A largely helical protein surface that mixes nonpolar side chains with lysines, acids and amides poses an awkward chemical problem: a partner must cover the greasy parts without stripping water from polar groups it cannot satisfy. The surface considered here belongs to a ribosomal protein eL8/eL30/eS12/Gadd45 domain-containing protein from Sporomusaceae, and the binder is an antibody Fv. Every structure and every effect on binding below is a model's prediction, plausible but unmeasured.

The target sequence is: MKQQKVVSALGLAQKAGKIISGEFAVEKAIRSRRVKLLLVAKDSSENTKKAYRNMAEFYKIPLYEILSREVLGSCIGKHNRAALAIVDEGFKQVIDSALSDC

The starting binder is: VH: EVQLVESGGGVVQPGGSLRLSCVASGFTSRRDLMNWVRQAPGKGLEWVAFVLNFADSKYYAESVRGRFTISRDDSKNTVFLQMDSLRPEDTAIYYCAKGSILGDEALFNAGFHHWGQGTLVTVSS VL: QSALTQPASVSGSPGQSITISCTGTTSDIGRYYLVSWYQQHPGKAPKAIIFDDSKRPSGISNRFSGSKFGNTASLTISGLQAEDEADYYCAADDIKSAALFGGGTKVTVL

Heavy- and light-chain residues carry the prefixes H: and L:, target residues carry none, and numbering is sequential along each chain. Each step is compared with the parent sequence, the best design up to that point.

The first step is H:R31Y/H:Y59E/H:D104P/H:L107S. H:R31, in CDR-H1, hydrogen-bonds to Q93, and H:Y59, in CDR-H2, lies against K15, while the two CDR-H3 residues have no persistent contact. Predicted affinity increases, and the variant becomes the parent sequence. H:Y31 keeps the hydrogen bond and also covers G90 and V94, H:E59 grazes K15, and the unchanged H:F108 now reaches K5 and A9. A ring that adds nonpolar contact while still satisfying Q93 plausibly helps, but the credit cannot be divided among the four replacements.

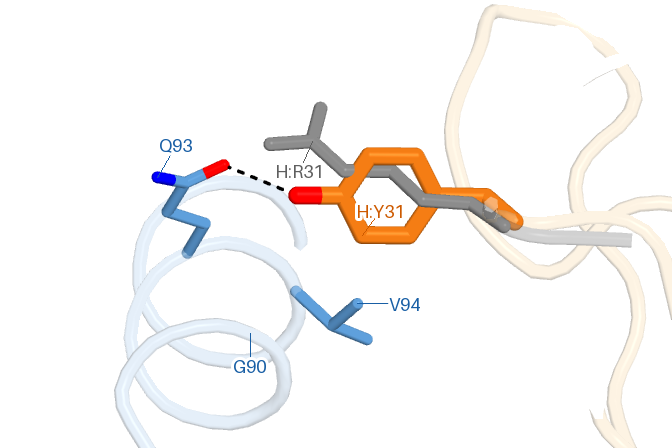
H:R31Y beside G90, Q93 and V94, with the old side chain in gray, the new one in orange and target residues in blue, as in all the close-ups. These views use one predicted model apiece and draw its polar contacts as dashes; the text counts only contacts that most of the models share.

H:I101N replaces a CDR-H3 isoleucine that rests on L12 and V94. This pushes predicted binding sharply downward. The variant cannot be placed on the target with confidence, probably because an amide gives up its water against these hydrocarbon side chains and gains no hydrogen bond in return.

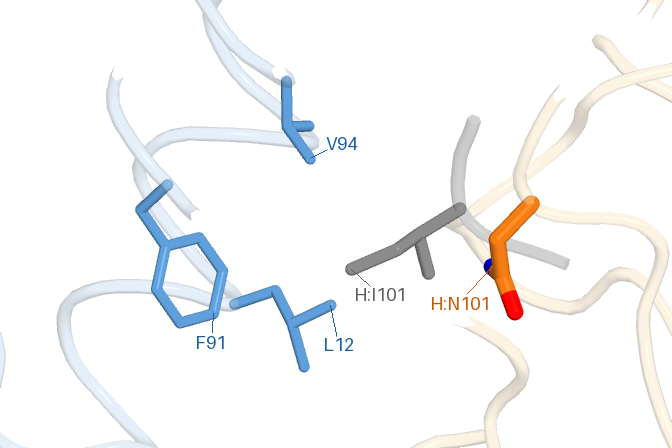
H:I101N laid onto the earlier design's pose, with L12, F91 and V94.

H:I101S puts serine in the same position against L12 and V94. It makes for a far worse binder in the model, again without a reliable binding geometry. A smaller polar group is thus no remedy, which suggests that the position needs nonpolar bulk.

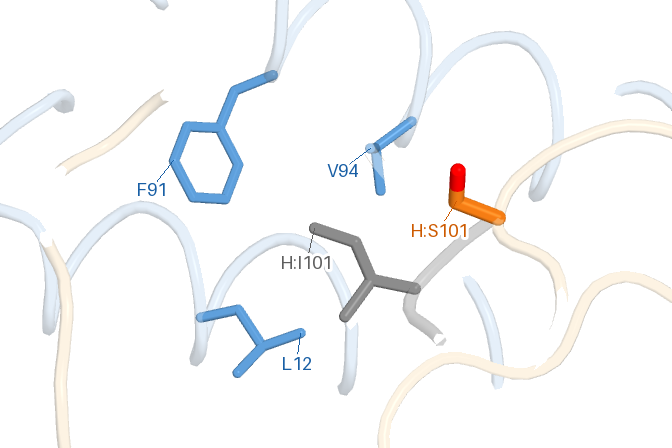
H:I101S with L12, F91 and V94.

L:L34I exchanges a CDR-L1 leucine, in contact with Q4 and K5, for its isomer. Computed binding improves, and the replacement is carried forward. Isoleucine touches the same residues. Elsewhere H:S57 gains a hydrogen bond to the L12 backbone, while backbone hydrogen bonds from H:A106 to K5 and from L:S97 to K15 disappear. These exchanges do not clearly explain the gain, though branching nearer the backbone may settle the loop more favorably.

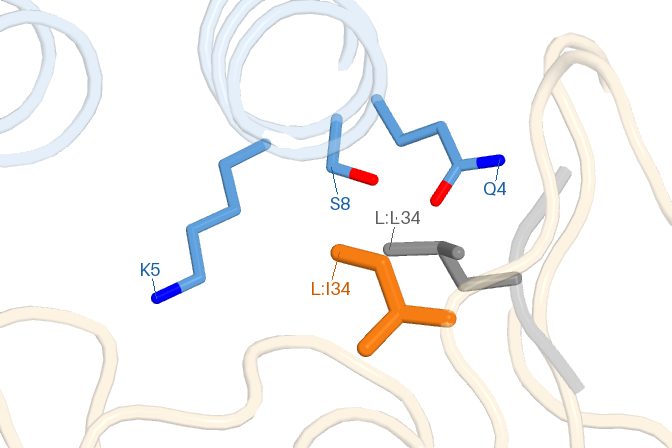
L:L34I with Q4, K5 and S8.

H:Y31K replaces the tyrosine that covers G90 and V94 and hydrogen-bonds to Q93. With it, the binder is expected to grip the target far less well, and no dependable complex emerges. Lysine can donate a hydrogen bond, but it presumably cannot stand in for a flat ring over the exposed backbone of a glycine.

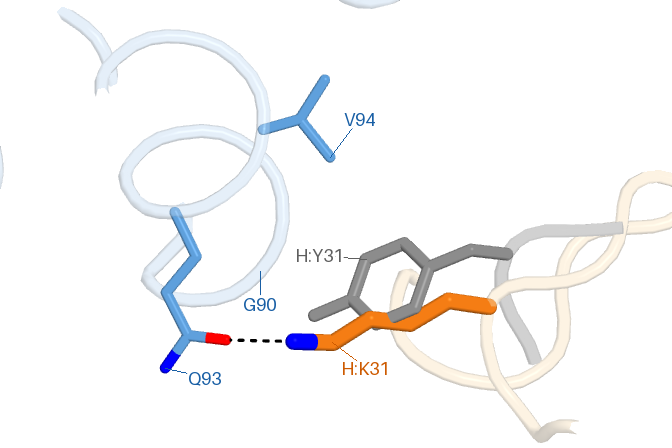
H:Y31K with G90, Q93 and V94.

H:L33V/L:I34S shortens a CDR-H1 leucine that only brushes L12 and the isoleucine lying against Q4 and K5. Predicted affinity decreases steeply. The model leaves the binding geometry unresolved. Loss of nonpolar bulk at L:34 is a plausible cause, but the smaller H:33 could equally unsettle its own loop.

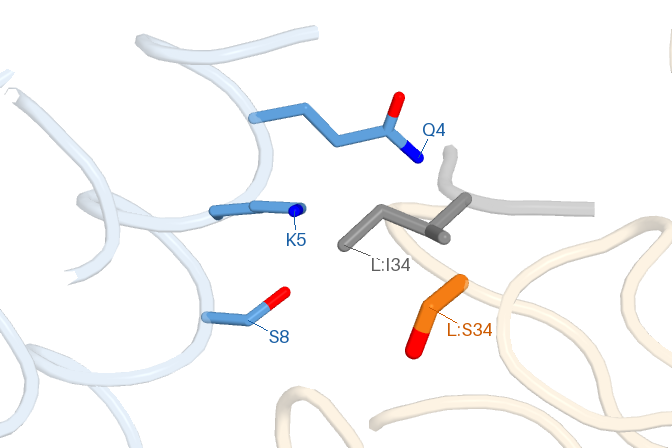
L:I34S with Q4, K5 and S8.

H:F108Y/H:N109F alters adjacent CDR-H3 residues: the phenylalanine spans K5, S8, A9 and V94, and the asparagine just reaches L12. The pair moves modelled binding downward. H:F109 now leans on L12, but H:Y108 loses A9. The added hydroxyl may fit poorly between the target's helices, or the second ring may crowd the loop.

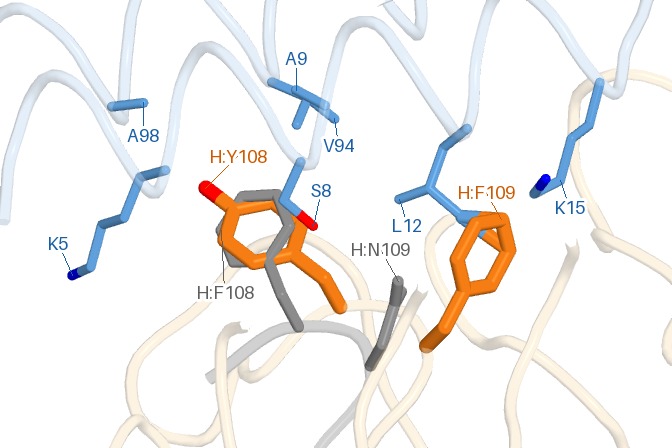
H:F108Y/H:N109F with K5, S8, A9, L12, K15, V94 and A98.

In H:S57Y/H:F108I/L:Y33G/L:I95E, the outgoing serine touches A16 and hydrogen-bonds to the L12 backbone, and the phenylalanine spans K5, S8, A9 and V94. L:Y33 grazes Q4, and L:I95, in CDR-L3, meets V7 and S74. The result is an essentially unchanged binder by prediction, so the parent sequence stands. H:I108 retains only S8 and A9, whereas H:Y57 spreads across L12, K15 and A16, and L:D53 gains a hydrogen bond to Q4. H:F50 loses L12, and gains and losses may simply cancel.

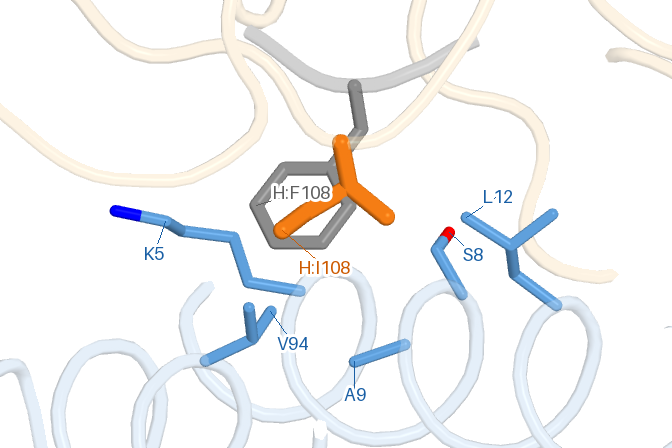
H:F108I with K5, S8, A9, L12 and V94.

H:Y31I/L:Y33W replaces both the tyrosine on G90, Q93 and V94 and the tyrosine that skims Q4. Predicted binding deteriorates markedly. L:W33 forms a backbone hydrogen bond with Q4, but H:I31 merely touches Q93, with no hydrogen bond and no hold on G90 or V94. Hydrophobicity alone seems insufficient at H:31, although the bulky tryptophan may share the blame.

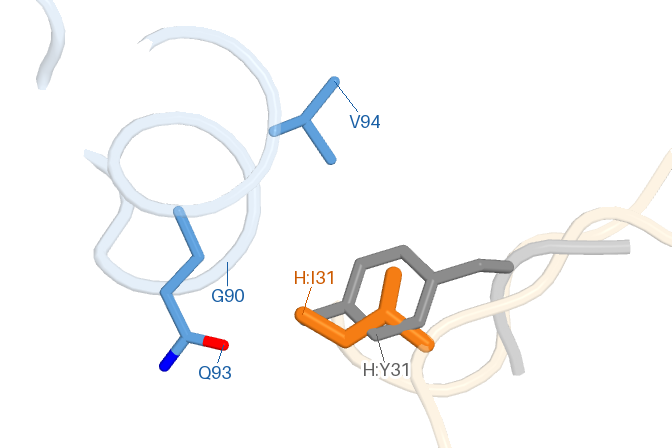
H:Y31I with G90, Q93 and V94.

H:F50M changes a phenylalanine at the base of CDR-H2 that sits against L12. The modelled grip on the target becomes much weaker. Methionine still touches L12, so the contacts do not account for the loss. The rigid ring may support neighboring binder side chains in a way that a flexible thioether cannot.

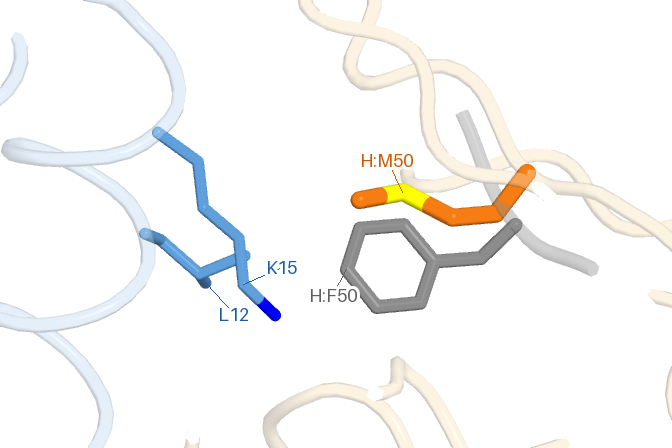
H:F50M with L12 and K15.

H:Y31L/H:S57I removes the tyrosine's contacts with G90, Q93 and V94 together with the hydroxyl of the serine, which lies by A16 and bonds to the L12 backbone. Computed affinity falls far below that of the parent sequence. H:I57 reaches K15 and A16, but H:L31 has no lasting contact, and H:F50 loses L12. Since H:57 has already accepted a large residue in another combination, the missing tyrosine is the likelier cause.

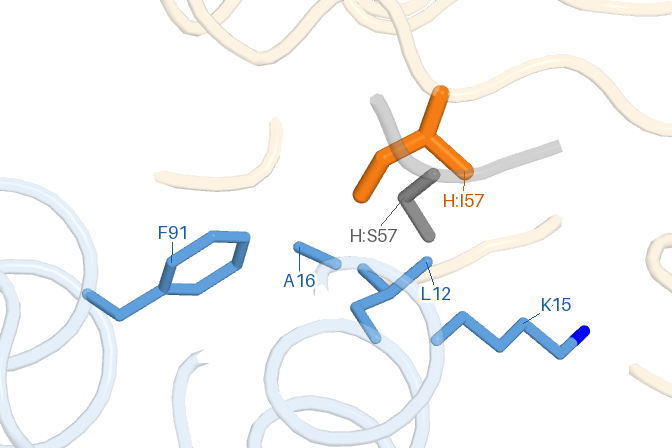
H:S57I with L12, K15, A16 and F91.

H:S57T/L:Y32G adds a methyl group to that same serine, next to L12 and A16, and removes a CDR-L1 ring that touches V7 and V71. This shifts predicted binding upward, and the variant becomes the parent sequence. H:T57 trades the backbone hydrogen bond for contact with K15, which L:S97 also reaches. L:G32 only skims Q4, while L:Y33 takes over V7. Glycine may allow the loop to rearrange around its remaining tyrosine, though neither replacement is tested alone.

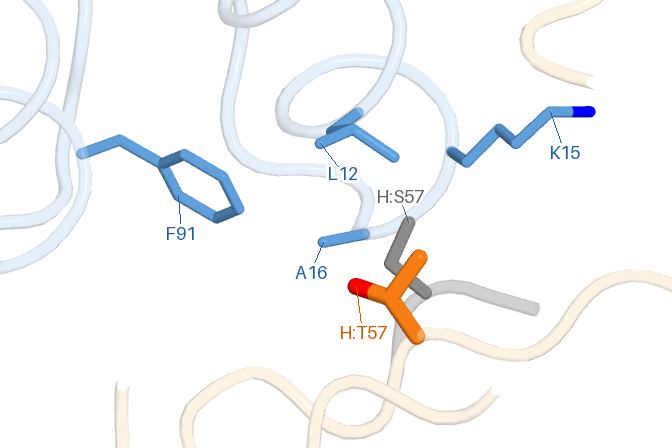
H:S57T with L12, K15, A16 and F91.

H:Y31Q/H:I101M/L:R31Q/L:S97N alters the tyrosine on G90, Q93 and V94, the isoleucine on L12 and V94, an arginine salt-bridged to E70 and the serine beside K15. Together these make for a much poorer binder in the prediction. No trustworthy complex is obtained. Both heavy-chain positions have already proved sensitive, and the ion pair is necessarily lost, so several causes are possible.

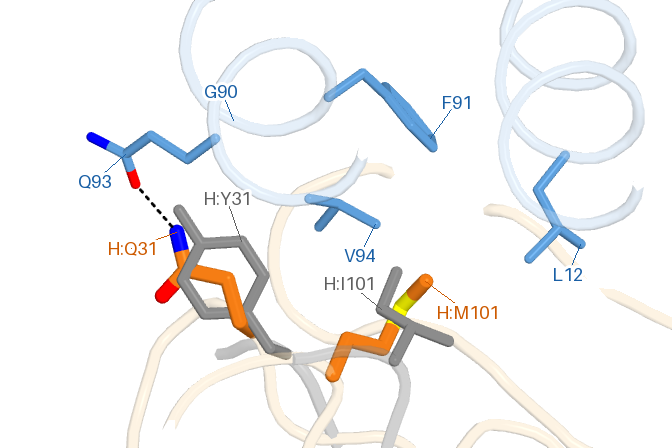
H:Y31Q/H:I101M with L12, G90, F91, Q93 and V94.

L:D93Y replaces a CDR-L3 aspartate that hydrogen-bonds to S8. Binding is predicted to deteriorate. The tyrosine finds no steady partner, and the backbone hydrogen bond between L:K96 and K15 also disappears. A short carboxylate probably suits the S8 hydroxyl, while a large ring may disturb the loop.

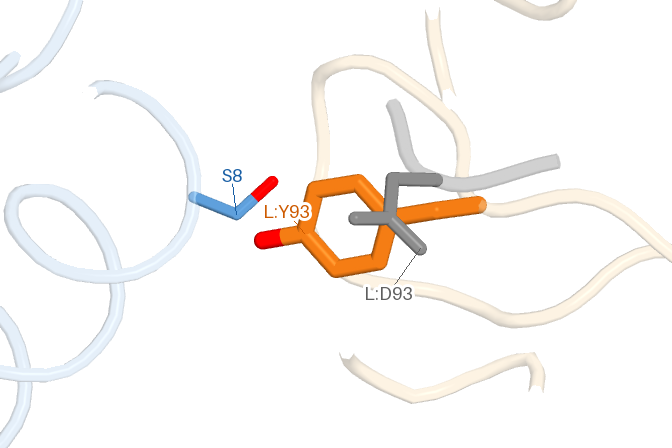
L:D93Y with S8.

H:F54I/L:K96S changes the CDR-H2 phenylalanine lying over G90 and F91 and the lysine whose backbone bonds to K15. The binder is expected to hold the target less well. L:S96 keeps that bond and adds L12, but H:I54 makes only glancing contact with D88 and F91. The binder shifts on the target, and H:Y31 loses its Q93 hydrogen bond and its contact with V94. The aromatic ring plausibly helps to fix the orientation of the heavy chain.

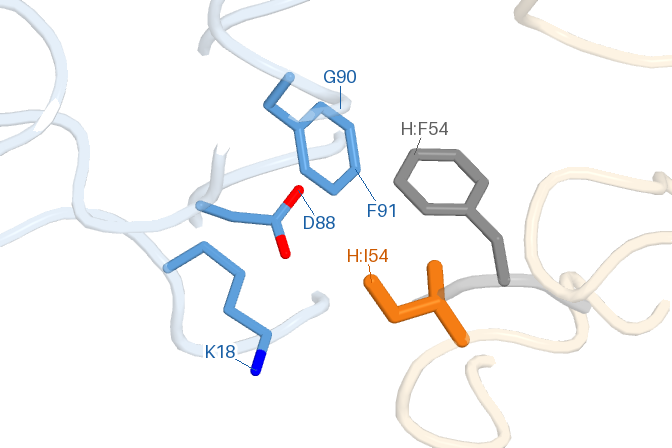
H:F54I with K18, D88, G90 and F91.

H:F108W enlarges the ring that spans K5, S8, A9 and V94. Predicted affinity decreases greatly. Tryptophan reaches S97 and A98 but leaves S8, and CDR-L3 loses its hydrogen bonds to S8 and K15. The indole appears too large for this space and may lever the light chain away, so a longer reach need not mean a better fit.

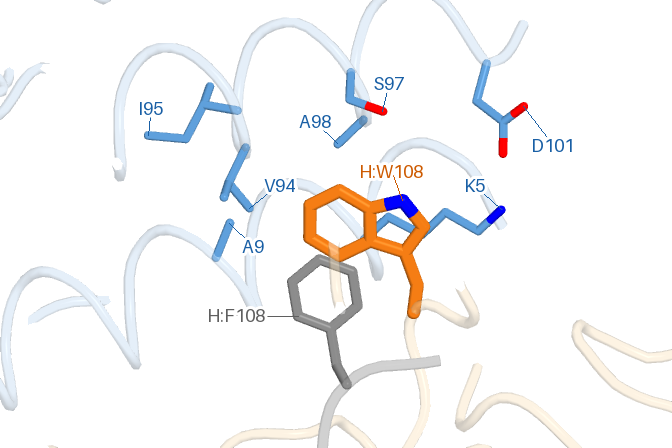
H:F108W with K5, A9, V94, I95, S97, A98 and D101.

H:I101V/H:G103A/H:N109I/L:I95L shortens the isoleucine on L12 and V94 and replaces a glycine with no steady contact, an asparagine grazing L12 and an isoleucine grazing S74. Modelled binding moves in neither direction, and the parent sequence is kept. H:V101 holds only V94, but H:I109 takes up L12, and H:A103 touches S97 and D101, with a backbone hydrogen bond to S97. These gains may offset both the smaller residue at H:101 and the loss of the CDR-L3 hydrogen bonds to S8 and K15.

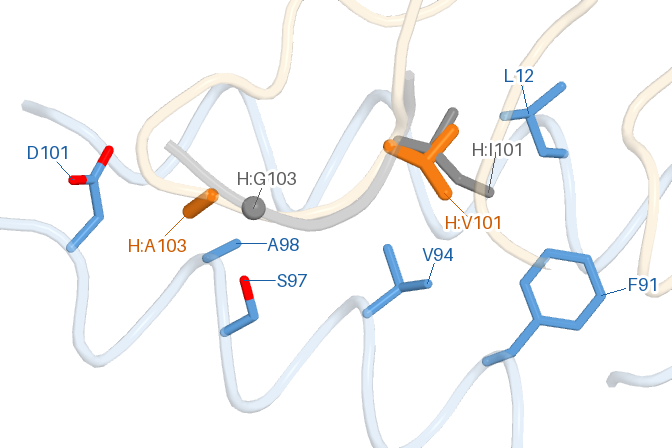
H:I101V/H:G103A with L12, F91, V94, S97, A98 and D101.

H:I101L/H:S107L/L:R31Y/L:Y33T replaces the isoleucine on L12 and V94, a serine with no steady contact, the arginine paired with E70 and the tyrosine on V7. It yields a far worse binder in the model. H:L101 keeps both of its partners, but the E70 salt bridge and the V7 contact are gone, as are the CDR-L3 hydrogen bonds and the contact of H:F108 with A9. A loosened light chain may explain this as readily as the altered branching at H:101.

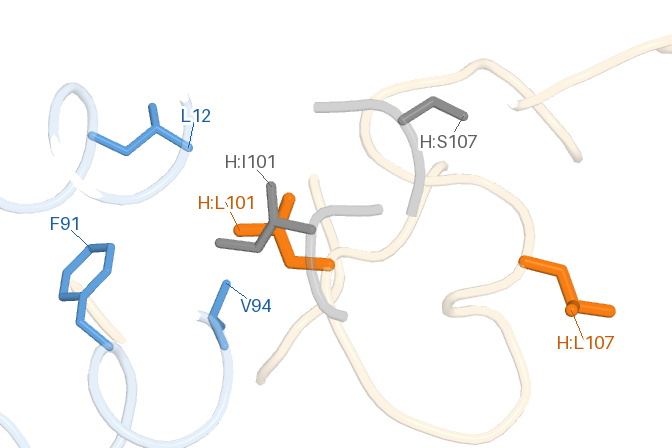
H:I101L/H:S107L with L12, F91 and V94.

The best design overall therefore carries H:R31Y/H:S57T/H:Y59E/H:D104P/H:L107S/L:Y32G/L:L34I. It is predicted to bind far better than the starting sequence, with moderate confidence in the modelled interface.

Its sequence is: VH: EVQLVESGGGVVQPGGSLRLSCVASGFTSRYDLMNWVRQAPGKGLEWVAFVLNFADTKEYAESVRGRFTISRDDSKNTVFLQMDSLRPEDTAIYYCAKGSILGPEASFNAGFHHWGQGTLVTVSS VL: QSALTQPASVSGSPGQSITISCTGTTSDIGRGYIVSWYQQHPGKAPKAIIFDDSKRPSGISNRFSGSKFGNTASLTISGLQAEDEADYYCAADDIKSAALFGGGTKVTVL

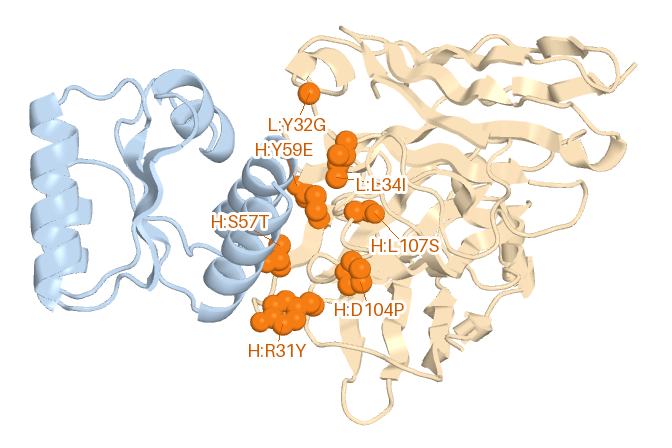
The final complex, with the target in pale blue, the binder in pale orange and the side chains that differ from the start as orange spheres.

The predictions favor a binder that covers L12, G90, F91 and V94 with closely fitted nonpolar side chains. H:101 is best served by isoleucine, with valine tolerated alongside other changes, and H:50 and H:108 by phenylalanine. Phenylalanine also appears preferable at H:54, while H:31 favors a tyrosine that both covers G90 and V94 and hydrogen-bonds to Q93. Isoleucine outperforms leucine at L:34, and threonine at H:57 pairs well with glycine at L:32.

Around this core, the preferred design answers polar groups in kind: L:D93 with S8, H:E59 with K15, L:R31 with E70, and L:D52 and L:D53 with K2, although most of these pairings are not tested in isolation. The predictions disfavor polar residues at H:101, lysine at H:31, methionine at H:50, tryptophan at H:108 and tyrosine at L:93. Aliphatic substitutes at H:31 also appear only in much weaker combinations, so shape and hydrogen bonding seem to matter here as much as hydrophobicity.